Tuning a helical minibinder against MazF

This site on MazF, a MazE/toxin transcriptional modulator from the Bacteroidota/Chlorobiota group, poses a mixed chemical problem: leucine and isoleucine side chains lie among exposed backbone groups and positively charged residues. The 75-residue minibinder meets this surface with two helices. All structures and shifts in binding described here come from computation, with nothing measured at the bench.

Target sequence: MKKGKIVLVPFPFTDLKGSKIRPAIILVNKESDIILAFISTQLNWTEKSDILLEPSSINGLKKTSVLRLSKIVTLHKNLILGEIGELDAKLRKTLNDNLMYLFKLK

Starting binder: NEDDDVEQAEMVFDLLAPKGDRMAPAQLRMNVAVLKMLVRKGGKKGVKRLKEMIKDPRASKKLRKDLKKVLKEVQ

The two are predicted to dock like this:
């Protein structure tokens, strides 16, 4: 699984009865763990580091969504339900720019 | 709410339909269990969508068999 892939994951991971299934983007692929940022359909407020995602066959999303780069988690790879798509190539520079902004690296 | 649960179930189905036959058995069982949970949380709308999934031409015979079993379990 590579950076920029969009996956389905459970969260919070307590049990299936209480869990929601959410799309998330892979930021870092480690040996057994994946660092992810969540994607949300709640569009009421946005942060400057957020990225608007329109649904497409490439990204696998069903609704206009926001990639919330500040909502980062690390999960074991076994918790990932699967890949549903990937970030459009045209947004990969924006992804990197917004991560650098979020972490105050530029 | 039930509309969000049905939308999430659709996302899980869209994952299962093209890839279910090539998933590891443990992965397949987990994804089918998650689909079942979402269909239950979706109530009658969830059951209606499951019936449509069973008829979806993207679903293999093997997946349809698994989904029919889920349908019996949630009714």
């Amino acid at each position: 699984m590579k950076k920029g892939k969009i996956v389905l994951v459970p969260f919070p991971f307590t049990d299936l009865k209480g869990s929601k299934i959410r799309p998330a983007i892979i930021l870092v692929n480690k040996e057994s763990d994946i660092i992810l940022a969540f994607i949300s359909t709640q569009l009421n407020w946005t942060e400057k580091s957020d990225i608007l995602l329109e649904p497409s066959s490439i990204n696998g999303l069903k609704k206009t969504s926001v990639l919330r780069l500040s909502k980062i988690v690390t999960l074991h790879k076994n918790l990932i339900l699967g890949e549903i798509g990937e970030l459009d190539a045209k947004l990969r520079k924006t992804l990197n720019d917004n991560l650098m902004y979020l972490f105050k690296l530029k | 709410n039930e509309d969000d649960d049905v939308e999430q179930a659709e996302m899980v189905f869209d994952l299962l339909a093209p890839k279910g036959d090539r998933m590891a058995p443990a992965q397949l069982r987990m994804n089918v269990a998650v689909l079942k949970m979402l269909v239950r949380k979706g109530g009658k709308k969830g059951v209606k969508r499951l019936k449509e999934m069973i008829k979806d031409p993207r679903a293999s015979k093997k997946l349809r068999k698994d989904l029919k079993k889920v349908l019996k379990e949630v009714q």

Each mutant is made from, and compared with, the parent sequence, meaning the best design up to that point.

1. V34I changes Val34 on binder helix 2, which rests against target Leu16, Ile21 and Leu81. If it is applied, binding is predicted to stay about flat, so the parent sequence stands. Isoleucine touches the same residues, suggesting that the extra carbon fits but adds little.

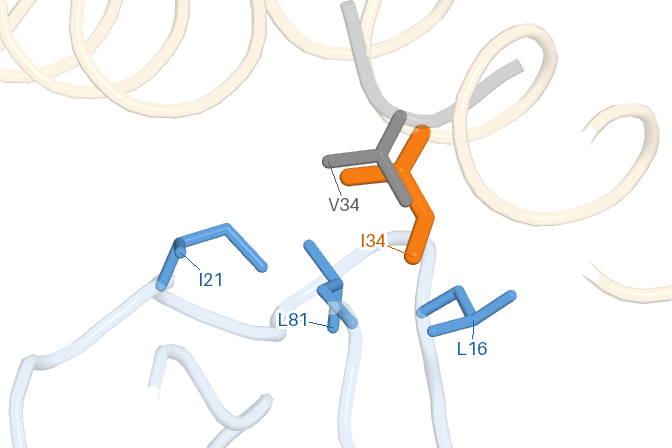
V34I beside target Leu16, Ile21 and Leu81, with the old side chain gray, the new one orange and target residues blue. Dashes in these pictures mark polar contacts in a single prediction; some don't hold up in repeat predictions, and the text doesn't count them.

2. L15G removes a helix 1 side chain that lies against target Leu81 and Gly82. This mutant is dropped, as it is predicted to bind worse. No reliable bound arrangement emerges. Glycine probably costs both nonpolar contact and helix stability.

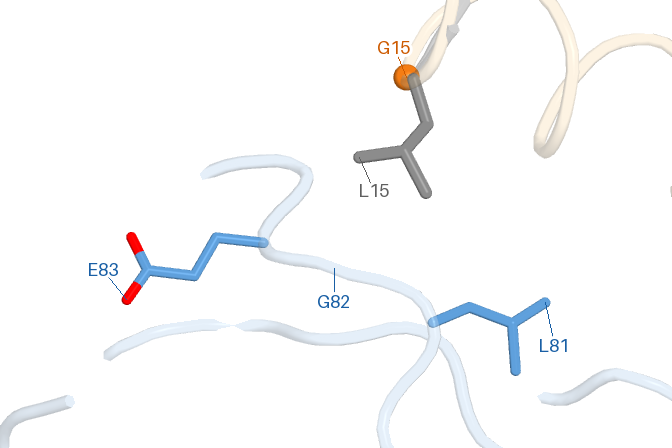
L15G laid onto the earlier design's pose, with target Leu81, Gly82 and Glu83.

3. N31M replaces Asn31 on binder helix 2, which touches target Leu81 and hydrogen-bonds to its backbone. Predicted association is disfavored relative to the parent sequence. The mutant cannot be placed with confidence, plausibly because methionine cannot reproduce the amide's hydrogen bond.

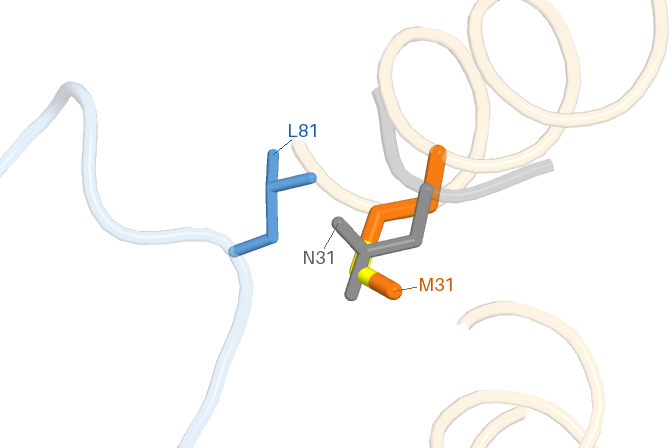
N31M beside target Leu81.

4. M11A shortens Met11 on binder helix 1, which contacts target Leu8. Computationally, the mutant binds comparably to the parent sequence, which is retained. Alanine only grazes Leu8, and binder Gln27 loses its hydrogen bond to the target's Leu81 backbone. Methionine apparently contributes little overall, or alanine's preference for helices offsets the loss.

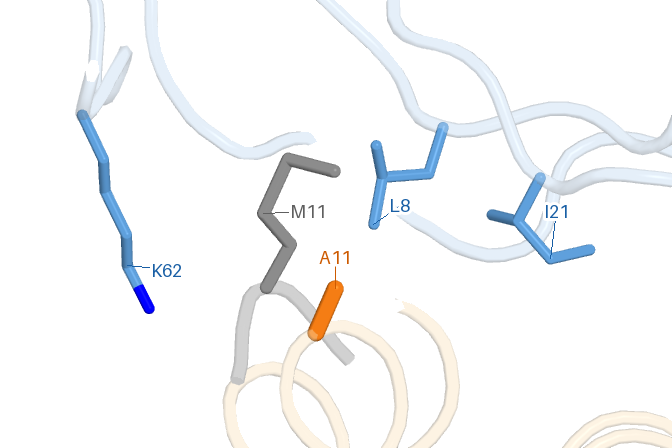
M11A with target Leu8, Ile21 and Lys62.

5. M30K replaces a helix 2 methionine that leans on target Leu81. The predicted effect is stronger binding, and the change is carried forward. Binder Lys30 hydrogen-bonds to the backbone of target Asn78. A long side chain ending in a donor may suit this spot better than a nonpolar one.

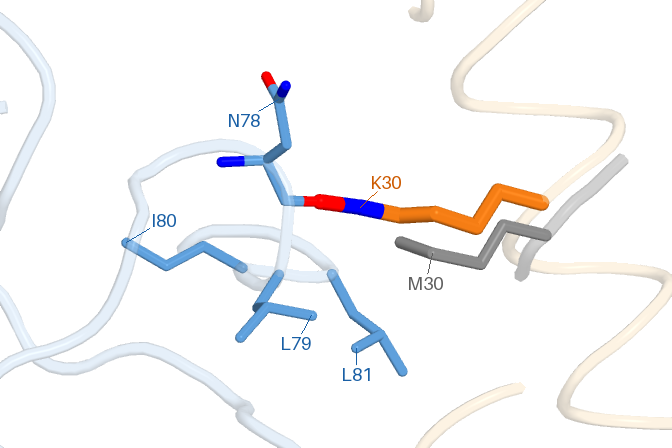
M30K with target Asn78, Leu79, Ile80 and Leu81.

6. Q27I and V34D come together on helix 2, where binder Gln27 hydrogen-bonds to the target's Ile80 backbone and binder Val34 touches target Ile21 and Leu81. If both are applied, binding is expected to fall sharply, so neither is kept. The bound position becomes uncertain. Losing a hydrogen bond and pressing a charge against nonpolar residues could each hurt, but their shares cannot be separated.

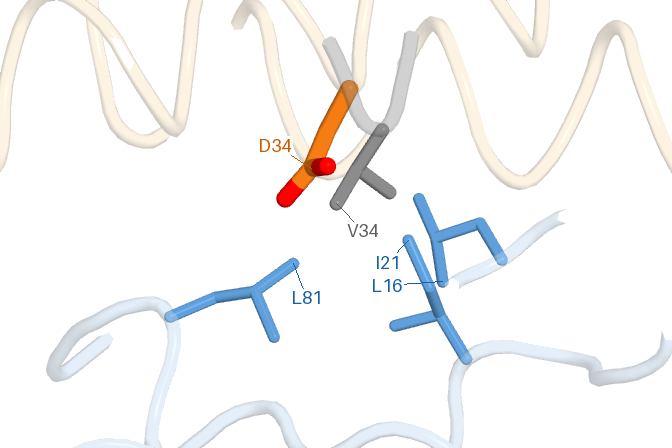
V34D with target Leu16, Ile21 and Leu81.

7. M11I puts isoleucine where binder Met11 meets target Leu8. This one is set aside, with worse predicted binding. Isoleucine still touches Leu8, so the contacts do not explain the result. Since alanine is tolerated, branching next to the backbone may be the trouble, as it fits less easily in a helix.

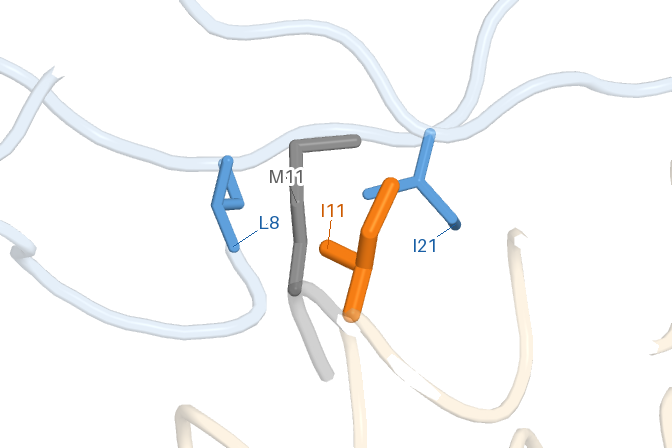
M11I with target Leu8 and Ile21.

8. P18E on helix 1 and R29K on helix 2 replace residues with no lasting target contact. Predicted association is strongly favored over the parent sequence, and both are carried forward. Binder Glu18 forms a salt bridge with target Lys62, while binder Lys29 has no consistent partner. Binder Asp14 gives up its own bridge to Lys62, and binder Lys19 loses a hydrogen bond to the target's Glu83 backbone. The new charge pair and the removal of a helical proline are plausible causes, though neither change is tested alone.

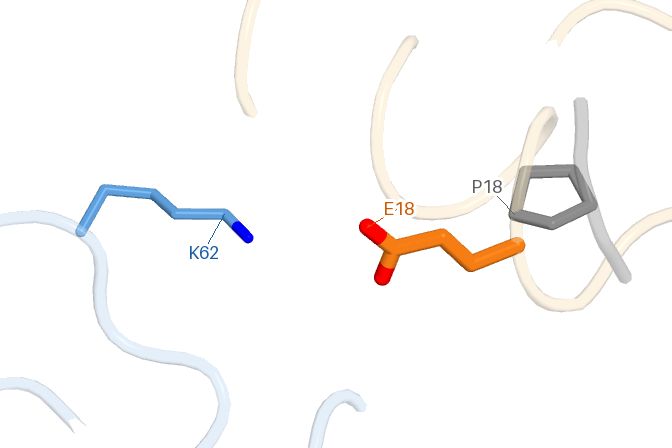
P18E beside target Lys62.

9. Q8L replaces Gln8 on binder helix 1, which touches target Lys20 and Ile21 and hydrogen-bonds to the latter's backbone. Computationally, the mutant binds far less favorably than the parent sequence. Leucine keeps only the nonpolar contact with Ile21. Binder Met11 and Asp14 gain contacts around target Lys62, but binder Glu7 loses its bridge to target Lys63 and binder Leu15 leaves target Leu8. The backbone bond may hold the helix in register.

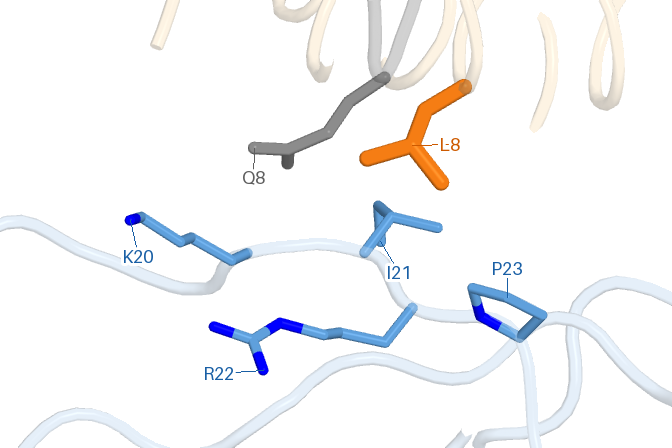
Q8L with target Lys20, Ile21, Arg22 and Pro23.

10. E2D shortens Glu2 at the start of binder helix 1, which has no regular target partner. Predicted binding gets neither appreciably stronger nor weaker, so the change is not adopted. Aspartate also stays clear of the target and preserves the charge, which probably explains the indifference.

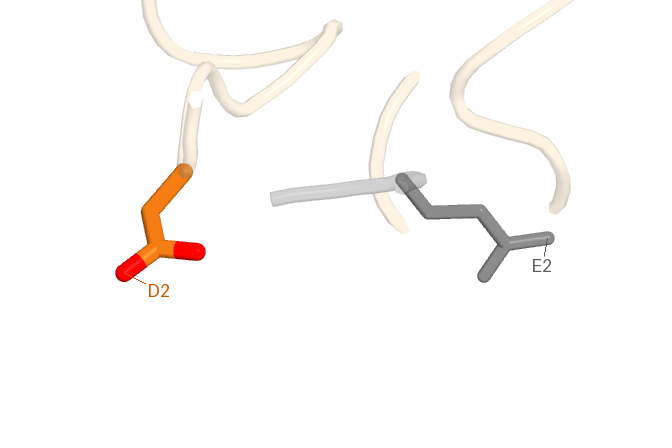
E2D with the old binder laid onto the new pose and no target residue close enough to draw.

11. V12A trims a helix 1 valine that sits against target Ile21. If it is applied, predicted binding goes down steeply, so valine stays. Alanine merely brushes target Leu8 and Ile21. Binder Val34 also loses Ile21, although binder Met11 now reaches it and binder Asp14 regains its bridge to target Lys62. Valine's bulk probably completes the nonpolar cluster around Ile21.

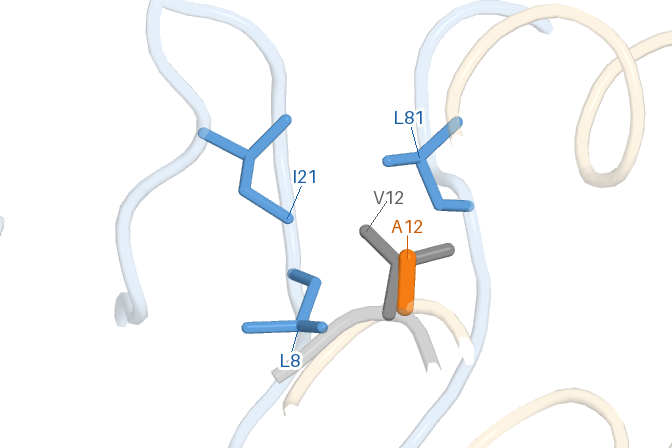
V12A with target Leu8, Ile21 and Leu81.

12. M11L changes binder Met11, which in the current parent sequence touches target Leu8 and Pro23. This mutant is a keeper, predicted to bind better. Leucine retains only the Leu8 contact, while binder Asp4 gains a salt bridge to target Arg22 and binder Val34 leaves target Leu81. Leucine may succeed by offering more surface than alanine, less flexibility than methionine and a better helical fit than isoleucine.

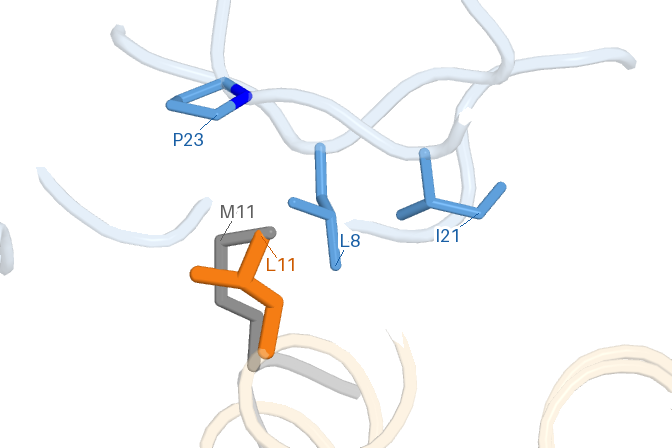
M11L with target Leu8, Ile21 and Pro23.

13. E7R reverses the charge of Glu7 on binder helix 1, the salt-bridge partner of target Lys63. Modelled association is disfavored relative to the parent sequence. Arginine puts a positive charge near Lys63, and the bridge from binder Asp4 to target Arg22 disappears. Trading attraction for repulsion is the likely cost.

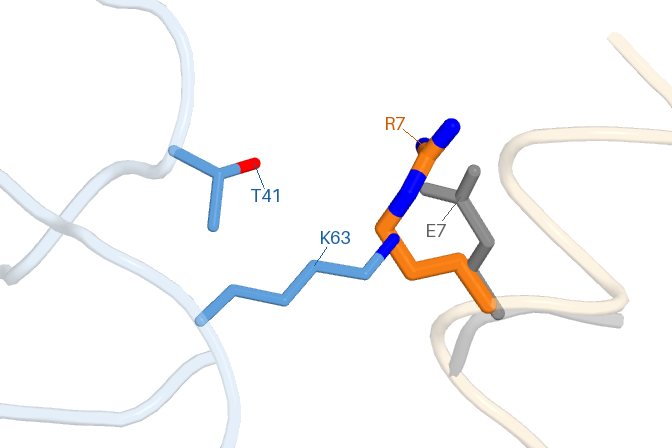
E7R with target Thr41 and Lys63.

14. N31F puts an aromatic ring where binder Asn31 touches target Leu81 and bonds to its backbone. Computationally, this mutant binds much less favorably than the parent sequence. It yields no trustworthy placement on the target. Like methionine, phenylalanine lacks the amide, and its rigid bulk may add crowding.

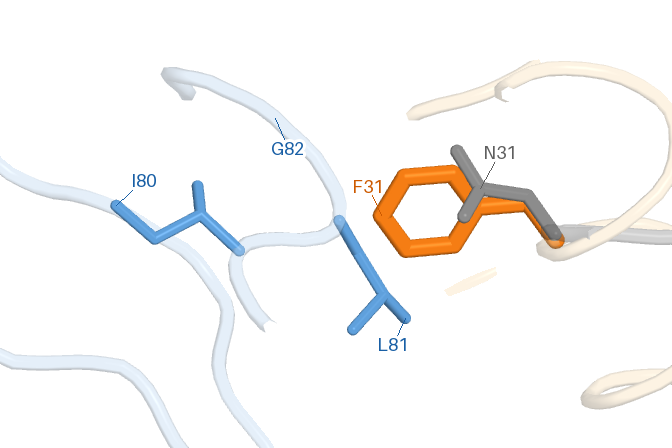
N31F laid onto the earlier design's pose, with target Ile80, Leu81 and Gly82.

15. Q8A cuts back binder Gln8, which contacts target Lys20 and Ile21 and bonds to the Ile21 backbone. The predicted effect is weaker binding, so glutamine stays. Alanine still touches Ile21, but the binder shifts. Its Glu7 and Leu11 gain packing contacts, its Leu15 leaves target Leu8, and its Asp4 and Glu18 lose bridges to target Lys20 and Lys62, respectively. Together with Q8L, this points to the hydrogen bond as an anchor.

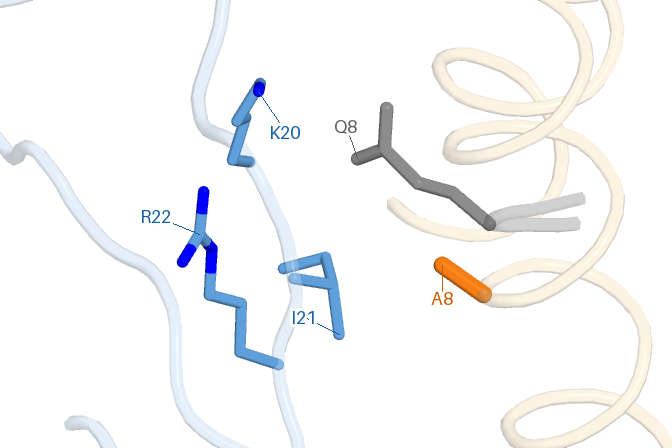
Q8A with target Lys20, Ile21 and Arg22.

16. D14Y and N31V alter both helices: binder Asp14 lies against target Lys62, and binder Asn31 touches and hydrogen-bonds to target Leu81. If both are applied, binding is expected to drop greatly, so neither is kept. Each new side chain touches its predecessor's partner, but the backbone bond is gone, as are the salt bridges from binder Asp4 and Glu18. Added packing elsewhere apparently cannot compensate. This fits the other position 31 mutants, although the tyrosine may share the blame.

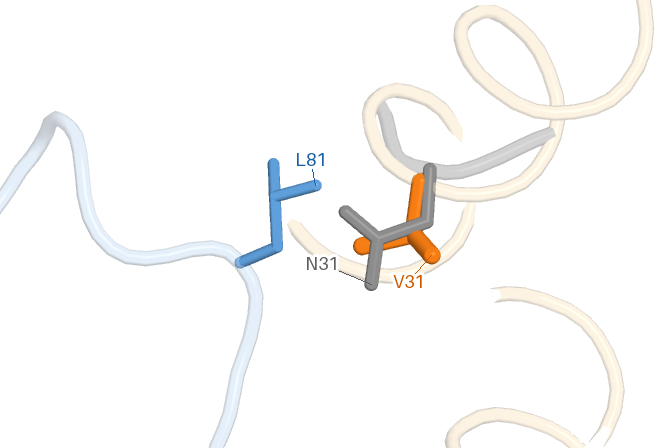
N31V beside target Leu81.

17. L11N puts a polar amide where binder Leu11 meets target Leu8. The mutant is dropped, with far worse predicted binding. Asparagine still touches Leu8, but binder Leu15 no longer does. Target Lys62 switches its bridge from binder Glu18 to Asp14, and helix 2 gains some nonpolar contacts. Asparagine probably pays for shedding water against a nonpolar surface, and it is also a poor helix former.

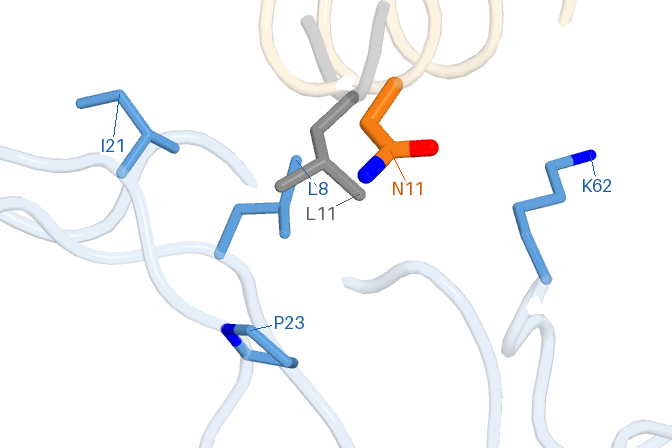
L11N with target Leu8, Ile21, Pro23 and Lys62.

The best design overall carries M11L, P18E, R29K and M30K. It is predicted to bind far better than the starting binder, and its interface is modelled with confidence.

Final binder: NEDDDVEQAELVFDLLAEKGDRMAPAQLKKNVAVLKMLVRKGGKKGVKRLKEMIKDPRASKKLRKDLKKVLKEVQ

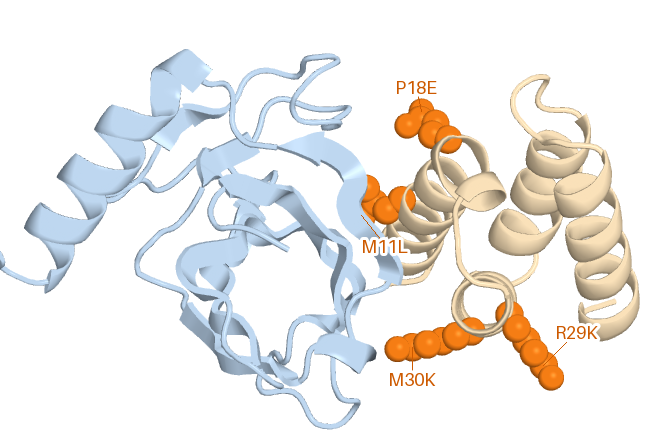
The whole final complex, with the target pale blue, the binder pale orange and side chains that differ from the start as orange spheres.

For this target, the predictions favor a binder that hydrogen-bonds to exposed backbone. Keep binder Gln8 for target Ile21 and binder Asn31 for target Leu81, since every mutant with a nonpolar replacement at either position fares worse. Binder Lys30, reaching target Asn78, is preferred to methionine. Binder Gln27 bonds to target Ile80, although its contribution is never isolated.

Against target Leu8, Ile21 and Leu81, the predictions favor medium-sized aliphatic side chains: leucine at binder positions 11 and 15, valine at 12, and valine or isoleucine at 34. Avoid cutting back positions 12 or 15, placing isoleucine or asparagine at 11 and, less certainly, putting a charge at 34.

Around that patch, the predictions favor acidic residues along helix 1. Binder Asp4 pairs with target Lys20 and Arg22, binder Glu7 with target Lys63, and binder Glu18, in place of proline, with target Lys62. Keep that face negative, and in particular avoid a positive charge at position 7.